# Reshaping an antibody against a Chitinophaga four-helix bundle protein

Our target is a four-helix bundle protein from Chitinophaga, or possibly one domain of it: MHLSLTYQLKILSYLRESLQQQYLRTEQDRKEFRNILLKTCVTLAYCSGMCQNTHVKGVLKKEMTAIFKIYQTTSTENDTYLLKQKGYILGSINASVTIVKTFEEVLEEVS

Our starting binder is an antibody Fv: VH: QVQLQESGPGLVKPSETLSLTCSISGVSISYILLSWIRQSPGKGLEWIGYILSAGIVRYNPSLKSRLTISVDTSKNQFSLKITSVTAADTAVYYCASDADLKHAGMAYWGQGTPVTVSS VL: EIVLTQSPATLSVSPGGRASLSCRASQSISRKFSWYQQKPGQAPRLVIYGASKLGTDISPRFSGSRSGTDFNLTISRMQSGDFAVYFCQQDSIDTITFGQGTKLEIK

Modelled complex:
Amino acid sequence: MHLSLTYQLKILSYLRESLQQQYLRTEQDRKEFRNILLKTCVTLAYCSGMCQNTHVKGVLKKEMTAIFKIYQTTSTENDTYLLKQKGYILGSINASVTIVKTFEEVLEEVS
Amino acid sequence: QVQLQESGPGLVKPSETLSLTCSISGVSISYILLSWIRQSPGKGLEWIGYILSAGIVRYNPSLKSRLTISVDTSKNQFSLKITSVTAADTAVYYCASDADLKHAGMAYWGQGTPVTVSS
Amino acid sequence: EIVLTQSPATLSVSPGGRASLSCRASQSISRKFSWYQQKPGQAPRLVIYGASKLGTDISPRFSGSRSGTDFNLTISRMQSGDFAVYFCQQDSIDTITFGQGTKLEIK
């Protein structure tokens, strides 16, 4: 059983806040940074699967793909590079939250 | 039928820790959002924090440093701890849930448990 | 921080009359917006969710609406059980906040 889109938004917001607090000071921090990115991708995949709108799915897939590409660099890039990506990743999450919120509001109006 | 019930001591001394438990029946804690909300005399309702079924916890920013919300899935219970309490923490404490994954509102409330912080 | 400001603080209405309660959000928010009724000695009861949808077992005399950042609760043909305190509530995904309440009392 998957959580609703409303709950997926709450998960995204939690992951966004967790990312904001990440400074990559230790190896454990680096592991948590990787975990945040992966969980964000999984959550976006759930959102995409639950949205019956082709445009919304497309936007979510685009944002998920961008974050996943950065996730793939976590094994090879230094912490300075990864920290510079925080602003971009946060922007990607914000765009995803916005489009899911808009879709959810339309869905609630018809139901 | 979903039911929530708060329990805990009604009197807590200043500077000590307030501990409350909410017992849930009629639904698994794993599928719902559970909130703590309090109501002080003359101040209305104040959201304290919630836990989402996957272990995601969010706290009211003004209280966050003193709060711990946790869950015991084996007992279908969740709890609240507030450290370093003062008279400002005197209130009726409610647990509440949207137990319906489609609702945005708190459809289910406990009866409330009064807590007084007093010497 | 999103602040919900309810008006009026107290509203007096005759039985059979019509009440209109207002709640204004300090910034744009979603339709994740609810109204609760609370009688003395009782927990709040959900009357409206999603800005305009009736809660379980709530009379259709209750109606909710949204215009921008302004949300309204309307109660038609007021009955004795409708005199209570009403709270609005929003869920911004980050935080949950409540309005300060409107006391609806018999005129």

The site is mostly helical. Near the target's N-terminus, Tyr7, Leu9, Ile11 and Tyr14 offer hydrophobic surface around Lys10, while a later helix presents Lys101 and a run of glutamates. Antibody residues always carry VH or VL and are numbered sequentially along each chain; unlabelled residues are the target's.

Every structure here, and every verdict on binding, comes from computation rather than measurement. Each round mutates the best design so far, which we call the baseline.

## Round 1: Ser for VH Tyr31, Asn for VH Ala104

We begin with serine in place of VH Tyr31, which rests against Met1, and asparagine in place of VH Ala104, which has no lasting contact.

Basically, the pair pushes predicted binding upward, and we keep both. The serine still meets Met1, the asparagine grazes Thr6 and Glu108, and VH Leu52 now reaches Ile11. The aromatic ring seems dispensable, though either mutation could explain the gain.

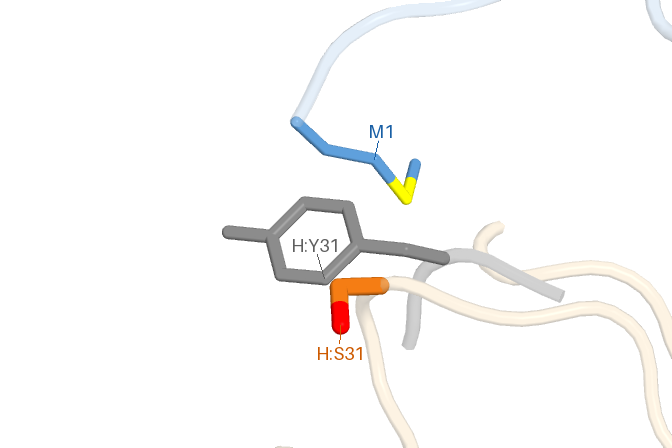
Serine in place of VH Tyr31 near Met1, with the old side chain gray, the new one orange and target residues blue. Only one of the repeated predictions is pictured each time, with dashes for its possible hydrogen bonds; the text follows the consensus of the predictions, so the two can differ.

## Round 2: Glu for VH Gly55, Asp for VL Ser92

Next come glutamate in place of VH Gly55, which has no regular partner, and aspartate in place of VL Ser92, which brushes Lys101.

In this variant, the modelled bond with the target is stronger, so it becomes the baseline. VL Asp92 forms a salt bridge with Lys101, while VH Glu55 finds no steady contact. Elsewhere, VH Leu33 gains a backbone hydrogen bond to Tyr7 and VH Leu52 leaves Lys10. The new charge pair is a plausible cause, but is not tested alone.

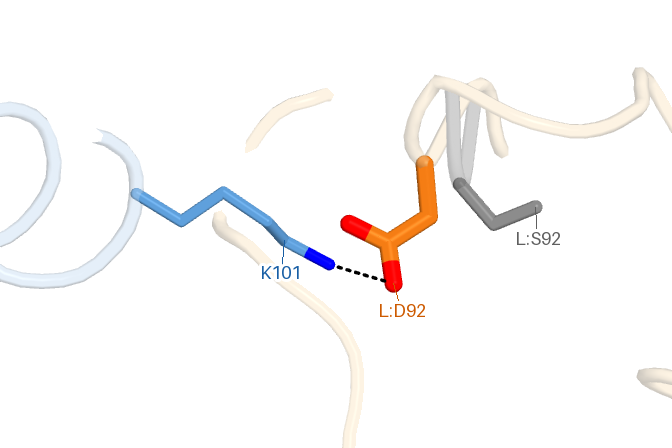
Aspartate in place of VL Ser92, beside Lys101.

## Round 3: Lys for VH His103, Val for VL Ile93

Now we put lysine in place of VH His103, which holds no steady contact, and valine in place of VL Ile93, which lies against Leu9 and Lys101.

With these included, the binder is expected to underperform the baseline, and we drop them. The lysine has no partner, and the valine keeps both neighbours. The contacts don't explain the loss, although valine, one carbon smaller, may fill the space less well.

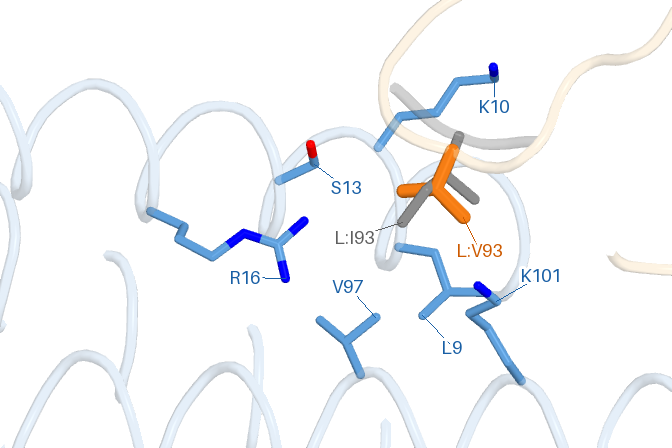
Valine in place of VL Ile93, among Leu9, Lys10, Ser13, Arg16, Val97 and Lys101.

## Round 4: Leu for VH Ser53, Lys for VH His103, Val for VL Ile93

The same two mutations return, joined by leucine in place of VH Ser53, which just reaches Leu3.

Relative to the baseline, the trio weakens the predicted association and is set aside. The leucine only skims Leu3, and the valine loses Lys101. VH Lys103 gains a backbone hydrogen bond to Tyr7, but VH Leu33 loses its own, and VH Arg58 comes away from Tyr14. Those losses may outweigh the gains.

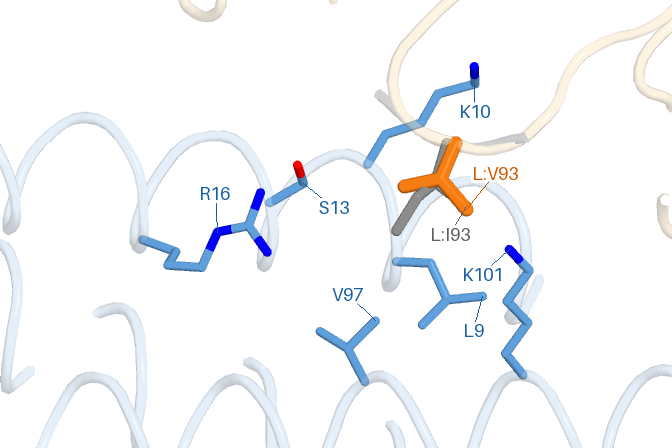
Valine in place of VL Ile93, with Leu9, Lys10, Ser13, Arg16, Val97 and Lys101 around it.

## Round 5: Thr for VH Ile56, Val for VL Ile93

Here valine in place of VL Ile93 accompanies threonine in place of VH Ile56, which covers Ile11 and Tyr14.

Versus the baseline, this pair is predicted to bind worse, and we discard it. The valine retains Leu9 and Lys101, but the smaller, more polar threonine gives up Ile11, probably burying less hydrophobic surface. The valine also remains a suspect, being common to each setback so far.

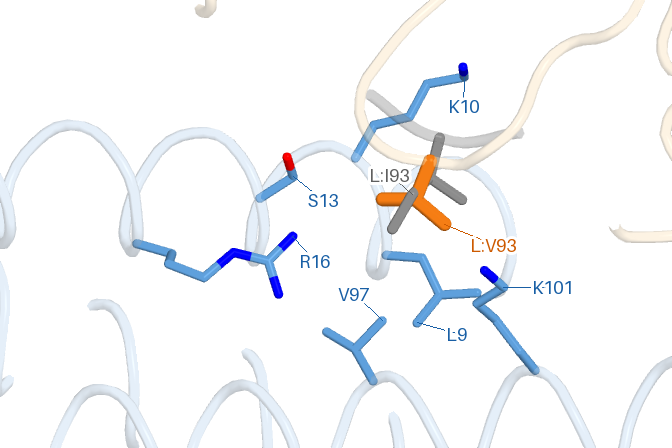
Valine in place of VL Ile93, shown with Leu9, Lys10, Ser13, Arg16, Val97 and Lys101.

## Round 6: Glu for VH Asp100, Lys for VH His103

We turn to CDR-H3, with glutamate in place of VH Asp100 and lysine in place of VH His103. Neither original residue holds the target steadily.

Basically, predicted binding goes nowhere, and the baseline stands. The longer acid brushes Met1 and Tyr7, while the lysine stays unpartnered. Its apparent harmlessness here points further toward the valine in the earlier setbacks.

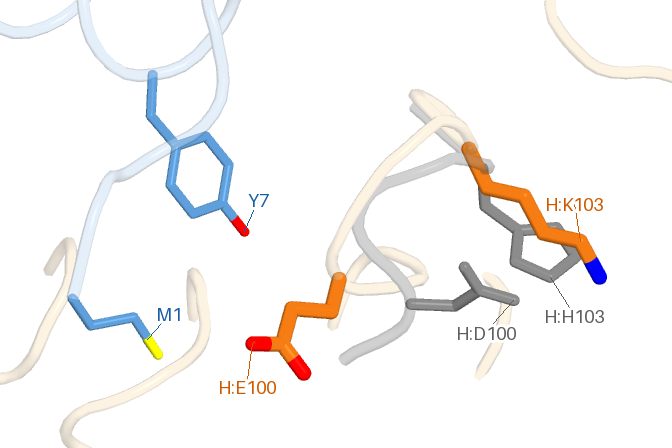
Glutamate in place of VH Asp100 and lysine in place of VH His103, with Met1 and Tyr7.

## Round 7: Glu for VH Leu101, Lys for VH His103

Lysine in place of VH His103 now comes with glutamate in place of VH Leu101, which lightly touches Ser4.

In this variant, the computed bond is about as strong as in the baseline, so we adopt neither. The glutamate settles against Ser4 and Tyr7, and the lysine again finds nothing. Perhaps the added contact only offsets the cost of drawing a charge out of water.

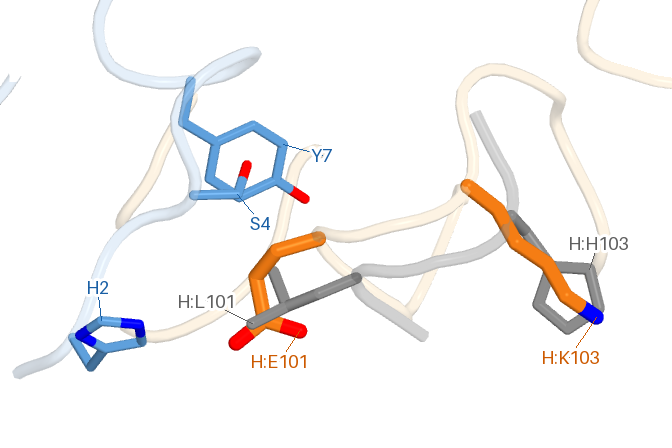
Glutamate in place of VH Leu101 and lysine in place of VH His103, with His2, Ser4 and Tyr7.

## Round 8: Met for VH Arg58, Ile for VH Lys102

We try methionine in place of VH Arg58 and isoleucine in place of VH Lys102. The arginine hydrogen-bonds to Ser13, leans on Tyr14 and pairs with Glu17; the lysine has no stable contact.

As long as both are included, the binder is predicted to fall far short of the baseline, so they go. No reliable pose emerges. Methionine lacks arginine's charge and hydrogen-bond donors, a likely problem, though the isoleucine may contribute.

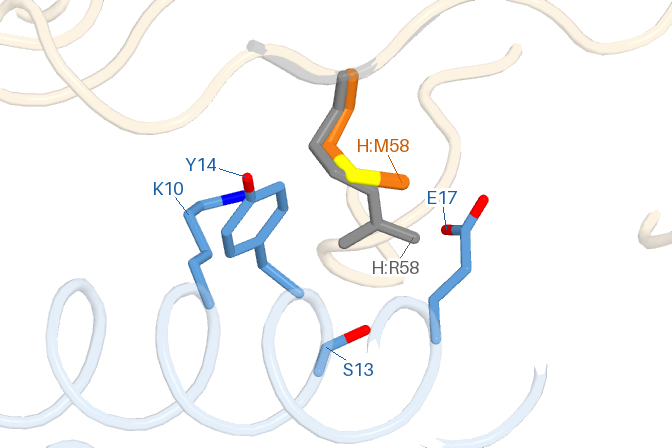
Methionine in place of VH Arg58, overlaid on the earlier design's pose, with Lys10, Ser13, Tyr14 and Glu17.

## Round 9: Val for VH Ile32, Met for VH Arg58

Methionine in place of VH Arg58 appears again, with valine in place of VH Ile32, which grazes Tyr7.

Relative to the baseline, these weaken the modelled association and are dropped. The methionine keeps Tyr14 but loses Ser13 and Glu17, and the valine has no steady partner. Other contacts shift both ways. The result suggests that hydrophobic packing cannot replace the arginine's polar interactions.

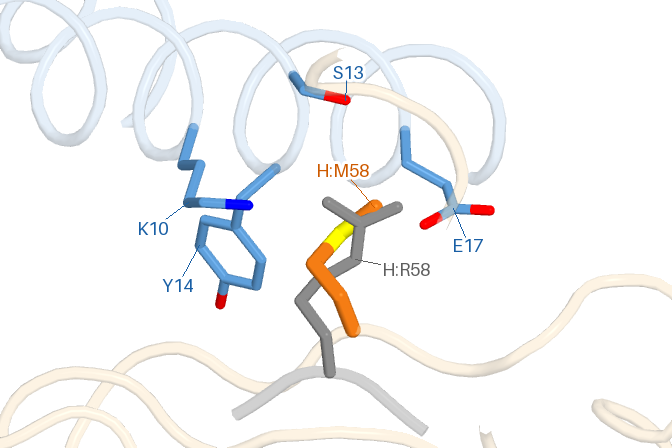
Methionine in place of VH Arg58, facing Lys10, Ser13, Tyr14 and Glu17.

## Round 10: Tyr for VH Ile32, Leu for VL Asp91

Now we have tyrosine in place of VH Ile32, at the edge of Tyr7, and leucine in place of VL Asp91, the salt-bridge partner of Lys10.

Versus the baseline, predicted binding is far worse, and we keep neither. The complex cannot be modelled with confidence. Leucine may leave Lys10 enclosed without a countercharge, or the tyrosine may crowd its loop.

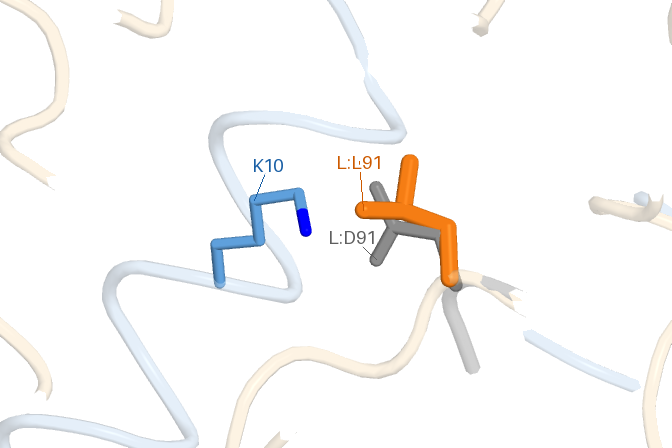
Leucine in place of VL Asp91, overlaid on the earlier design's pose, beside Lys10.

## Round 11: Tyr for VH Ile56, Tyr for VH Leu101, Ala for VL Asp94

We put tyrosine in place of VH Ile56, over Ile11 and Tyr14, and tyrosine in place of VH Leu101, beside Ser4. We also put alanine in place of VL Asp94, which hydrogen-bonds to Ser13 and pairs with Arg16.

Basically, the trio pushes computed binding upward, giving a new baseline. VH Tyr56 holds Ile11 and Tyr14, VH Tyr101 lies against Tyr7, and VH Arg58 adds a hydrogen bond to Ser13's backbone. The alanine merely brushes Ser13. The rings may bury enough surface to offset the lost salt bridge, but we cannot divide the credit.

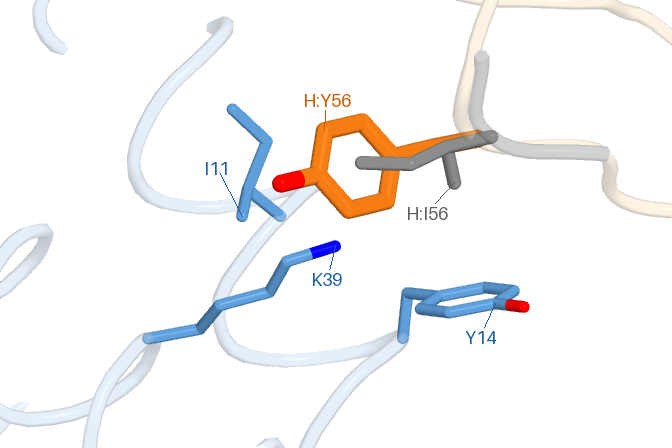
Tyrosine in place of VH Ile56, with Ile11, Tyr14 and Lys39.

## Round 12: Val for VH Leu52, Glu for VL Ser30

Next is valine in place of VH Leu52, which spans Tyr7, Lys10 and Ile11, with glutamate in place of VL Ser30, which skims Lys101 and Glu105.

In this variant, the predicted bond is weaker than in the baseline, which we retain. The glutamate makes a salt bridge with Lys101, but the valine misses Ile11 and VH Tyr101 leaves Tyr7. Lost packing plausibly outweighs the charge pair, and nearby Glu105 might also repel the new acid.

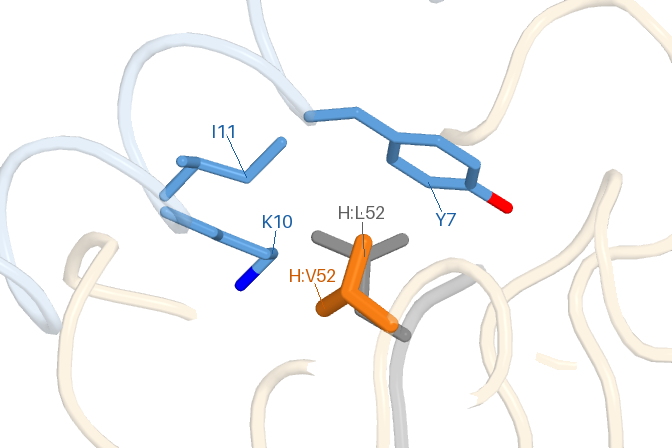
Valine in place of VH Leu52, with Tyr7, Lys10 and Ile11.

## Round 13: Phe for VH Leu52, Leu for VH Arg58, Asn for VH Asp98

This round has phenylalanine in place of VH Leu52, leucine in place of VH Arg58, and asparagine in place of VH Asp98. The first two sit along the stretch from Tyr7 to Glu17, while the aspartate touches and hydrogen-bonds to Tyr7.

With all three included, the binder is expected to underperform badly, and we drop them. No trustworthy pose remains. Losing the arginine fits earlier results, but an oversized ring or the neutralized aspartate could also matter.

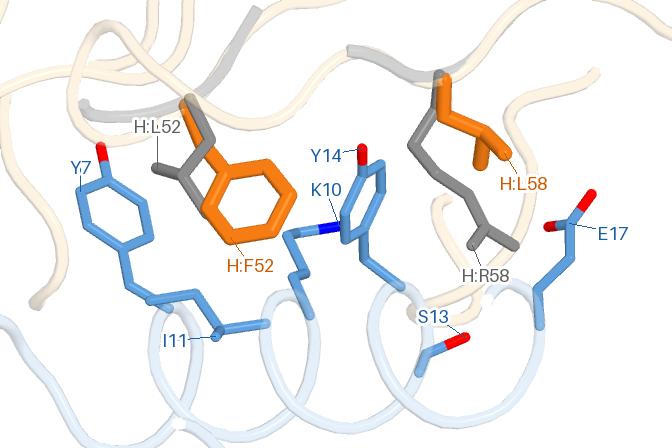
Phenylalanine in place of VH Leu52 and leucine in place of VH Arg58, overlaid on the earlier design's pose, with Tyr7, Lys10, Ile11, Ser13, Tyr14 and Glu17.

## Round 14: Leu for VH Ser53, Gly for VL Ser30

We combine leucine in place of VH Ser53, which just reaches Leu3, with glycine in place of VL Ser30, on the fringe of Lys101 and Glu105.

Relative to the baseline, the pair strengthens the predicted association, and both carry forward. The leucine now nestles against His2 and Tyr7, the glycine grazes Glu105, and VL Ile93 picks up Ser13. Extra packing may help, despite lost hydrogen bonds to Ser111 and Ser13's backbone. This leucine made no such contacts in round 4, so its value may depend on the accompanying mutations.

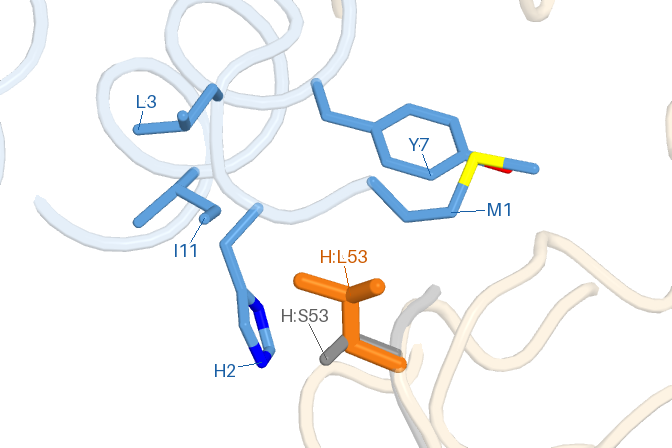
Leucine in place of VH Ser53, with Met1, His2, Leu3, Tyr7 and Ile11.

## Round 15: Thr for VH Tyr56, Met for VH Arg58, Glu for VH Asp100

Here we put threonine in place of VH Tyr56, methionine in place of VH Arg58, and glutamate in place of VH Asp100. The tyrosine covers Ile11 and Tyr14, the arginine engages Ser13, Tyr14 and Glu17, and the aspartate has no steady partner.

Versus the baseline, this variant is predicted to bind far worse, and we discard it. Threonine and methionine keep only Tyr14, the glutamate stays unpartnered, and VL Ile93 loses Ser13. Giving up Ile11 and the arginine's polar interactions together probably explains the drop.

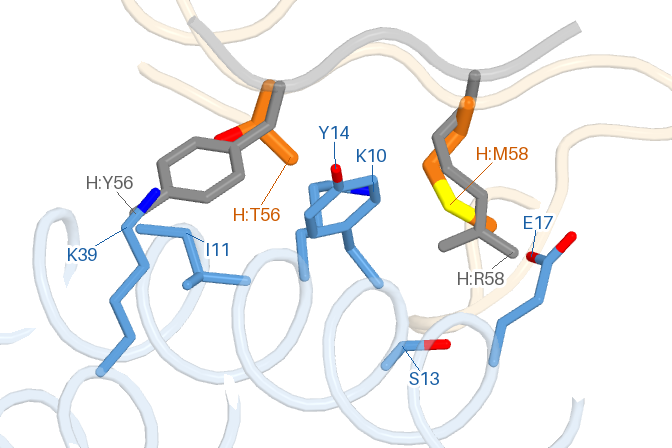
Threonine in place of VH Tyr56 and methionine in place of VH Arg58, with Lys10, Ile11, Ser13, Tyr14, Glu17 and Lys39.

## The resulting design

The best design comes from round 14 and combines the mutations of rounds 1, 2, 11 and 14. It has a confidently modelled interface and is predicted to bind far better than the start: VH: QVQLQESGPGLVKPSETLSLTCSISGVSISSILLSWIRQSPGKGLEWIGYILLAEYVRYNPSLKSRLTISVDTSKNQFSLKITSVTAADTAVYYCASDADYKHNGMAYWGQGTPVTVSS VL: EIVLTQSPATLSVSPGGRASLSCRASQSIGRKFSWYQQKPGQAPRLVIYGASKLGTDISPRFSGSRSGTDFNLTISRMQSGDFAVYFCQQDDIATITFGQGTKLEIK

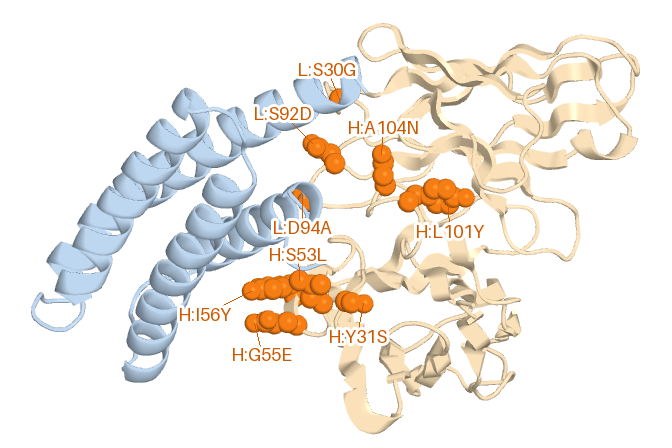
The final complex, with the target pale blue, the binder pale orange and side chains that differ from the start as orange spheres.

## What this target wants

The predictions favor generous hydrophobic cover of the N-terminal helix. VH Leu33, VH Leu52 and VH Leu53 gather around Tyr7, VH Tyr56 covers Ile11 and Tyr14, and VL Ile93 rests on Leu9 and Ser13. In CDR-H3, VH Asp98 hydrogen-bonds to Tyr7, which VH His103 also contacts in the final model.

Around that patch, they favor complementary charges: VH Arg58 with Glu17, VL Asp91 with Lys10, and VL Asp92 with Lys101. The final model also pairs VH Glu55 with Lys39, VL Lys32 with Glu104 and Glu108, and VL Arg66 with Glu109. Not every salt bridge matters equally, since predicted binding improves in the variant that gives up the one to Arg16.

They disfavor replacing VH Arg58 or VL Asp91 with hydrophobic residues, putting threonine at VH 56, shortening VL Ile93, or changing the size of VH Leu52. Because mutations always come in groups, each warning is an inference, best supported for VH Arg58, whose removal lowers predicted binding every time.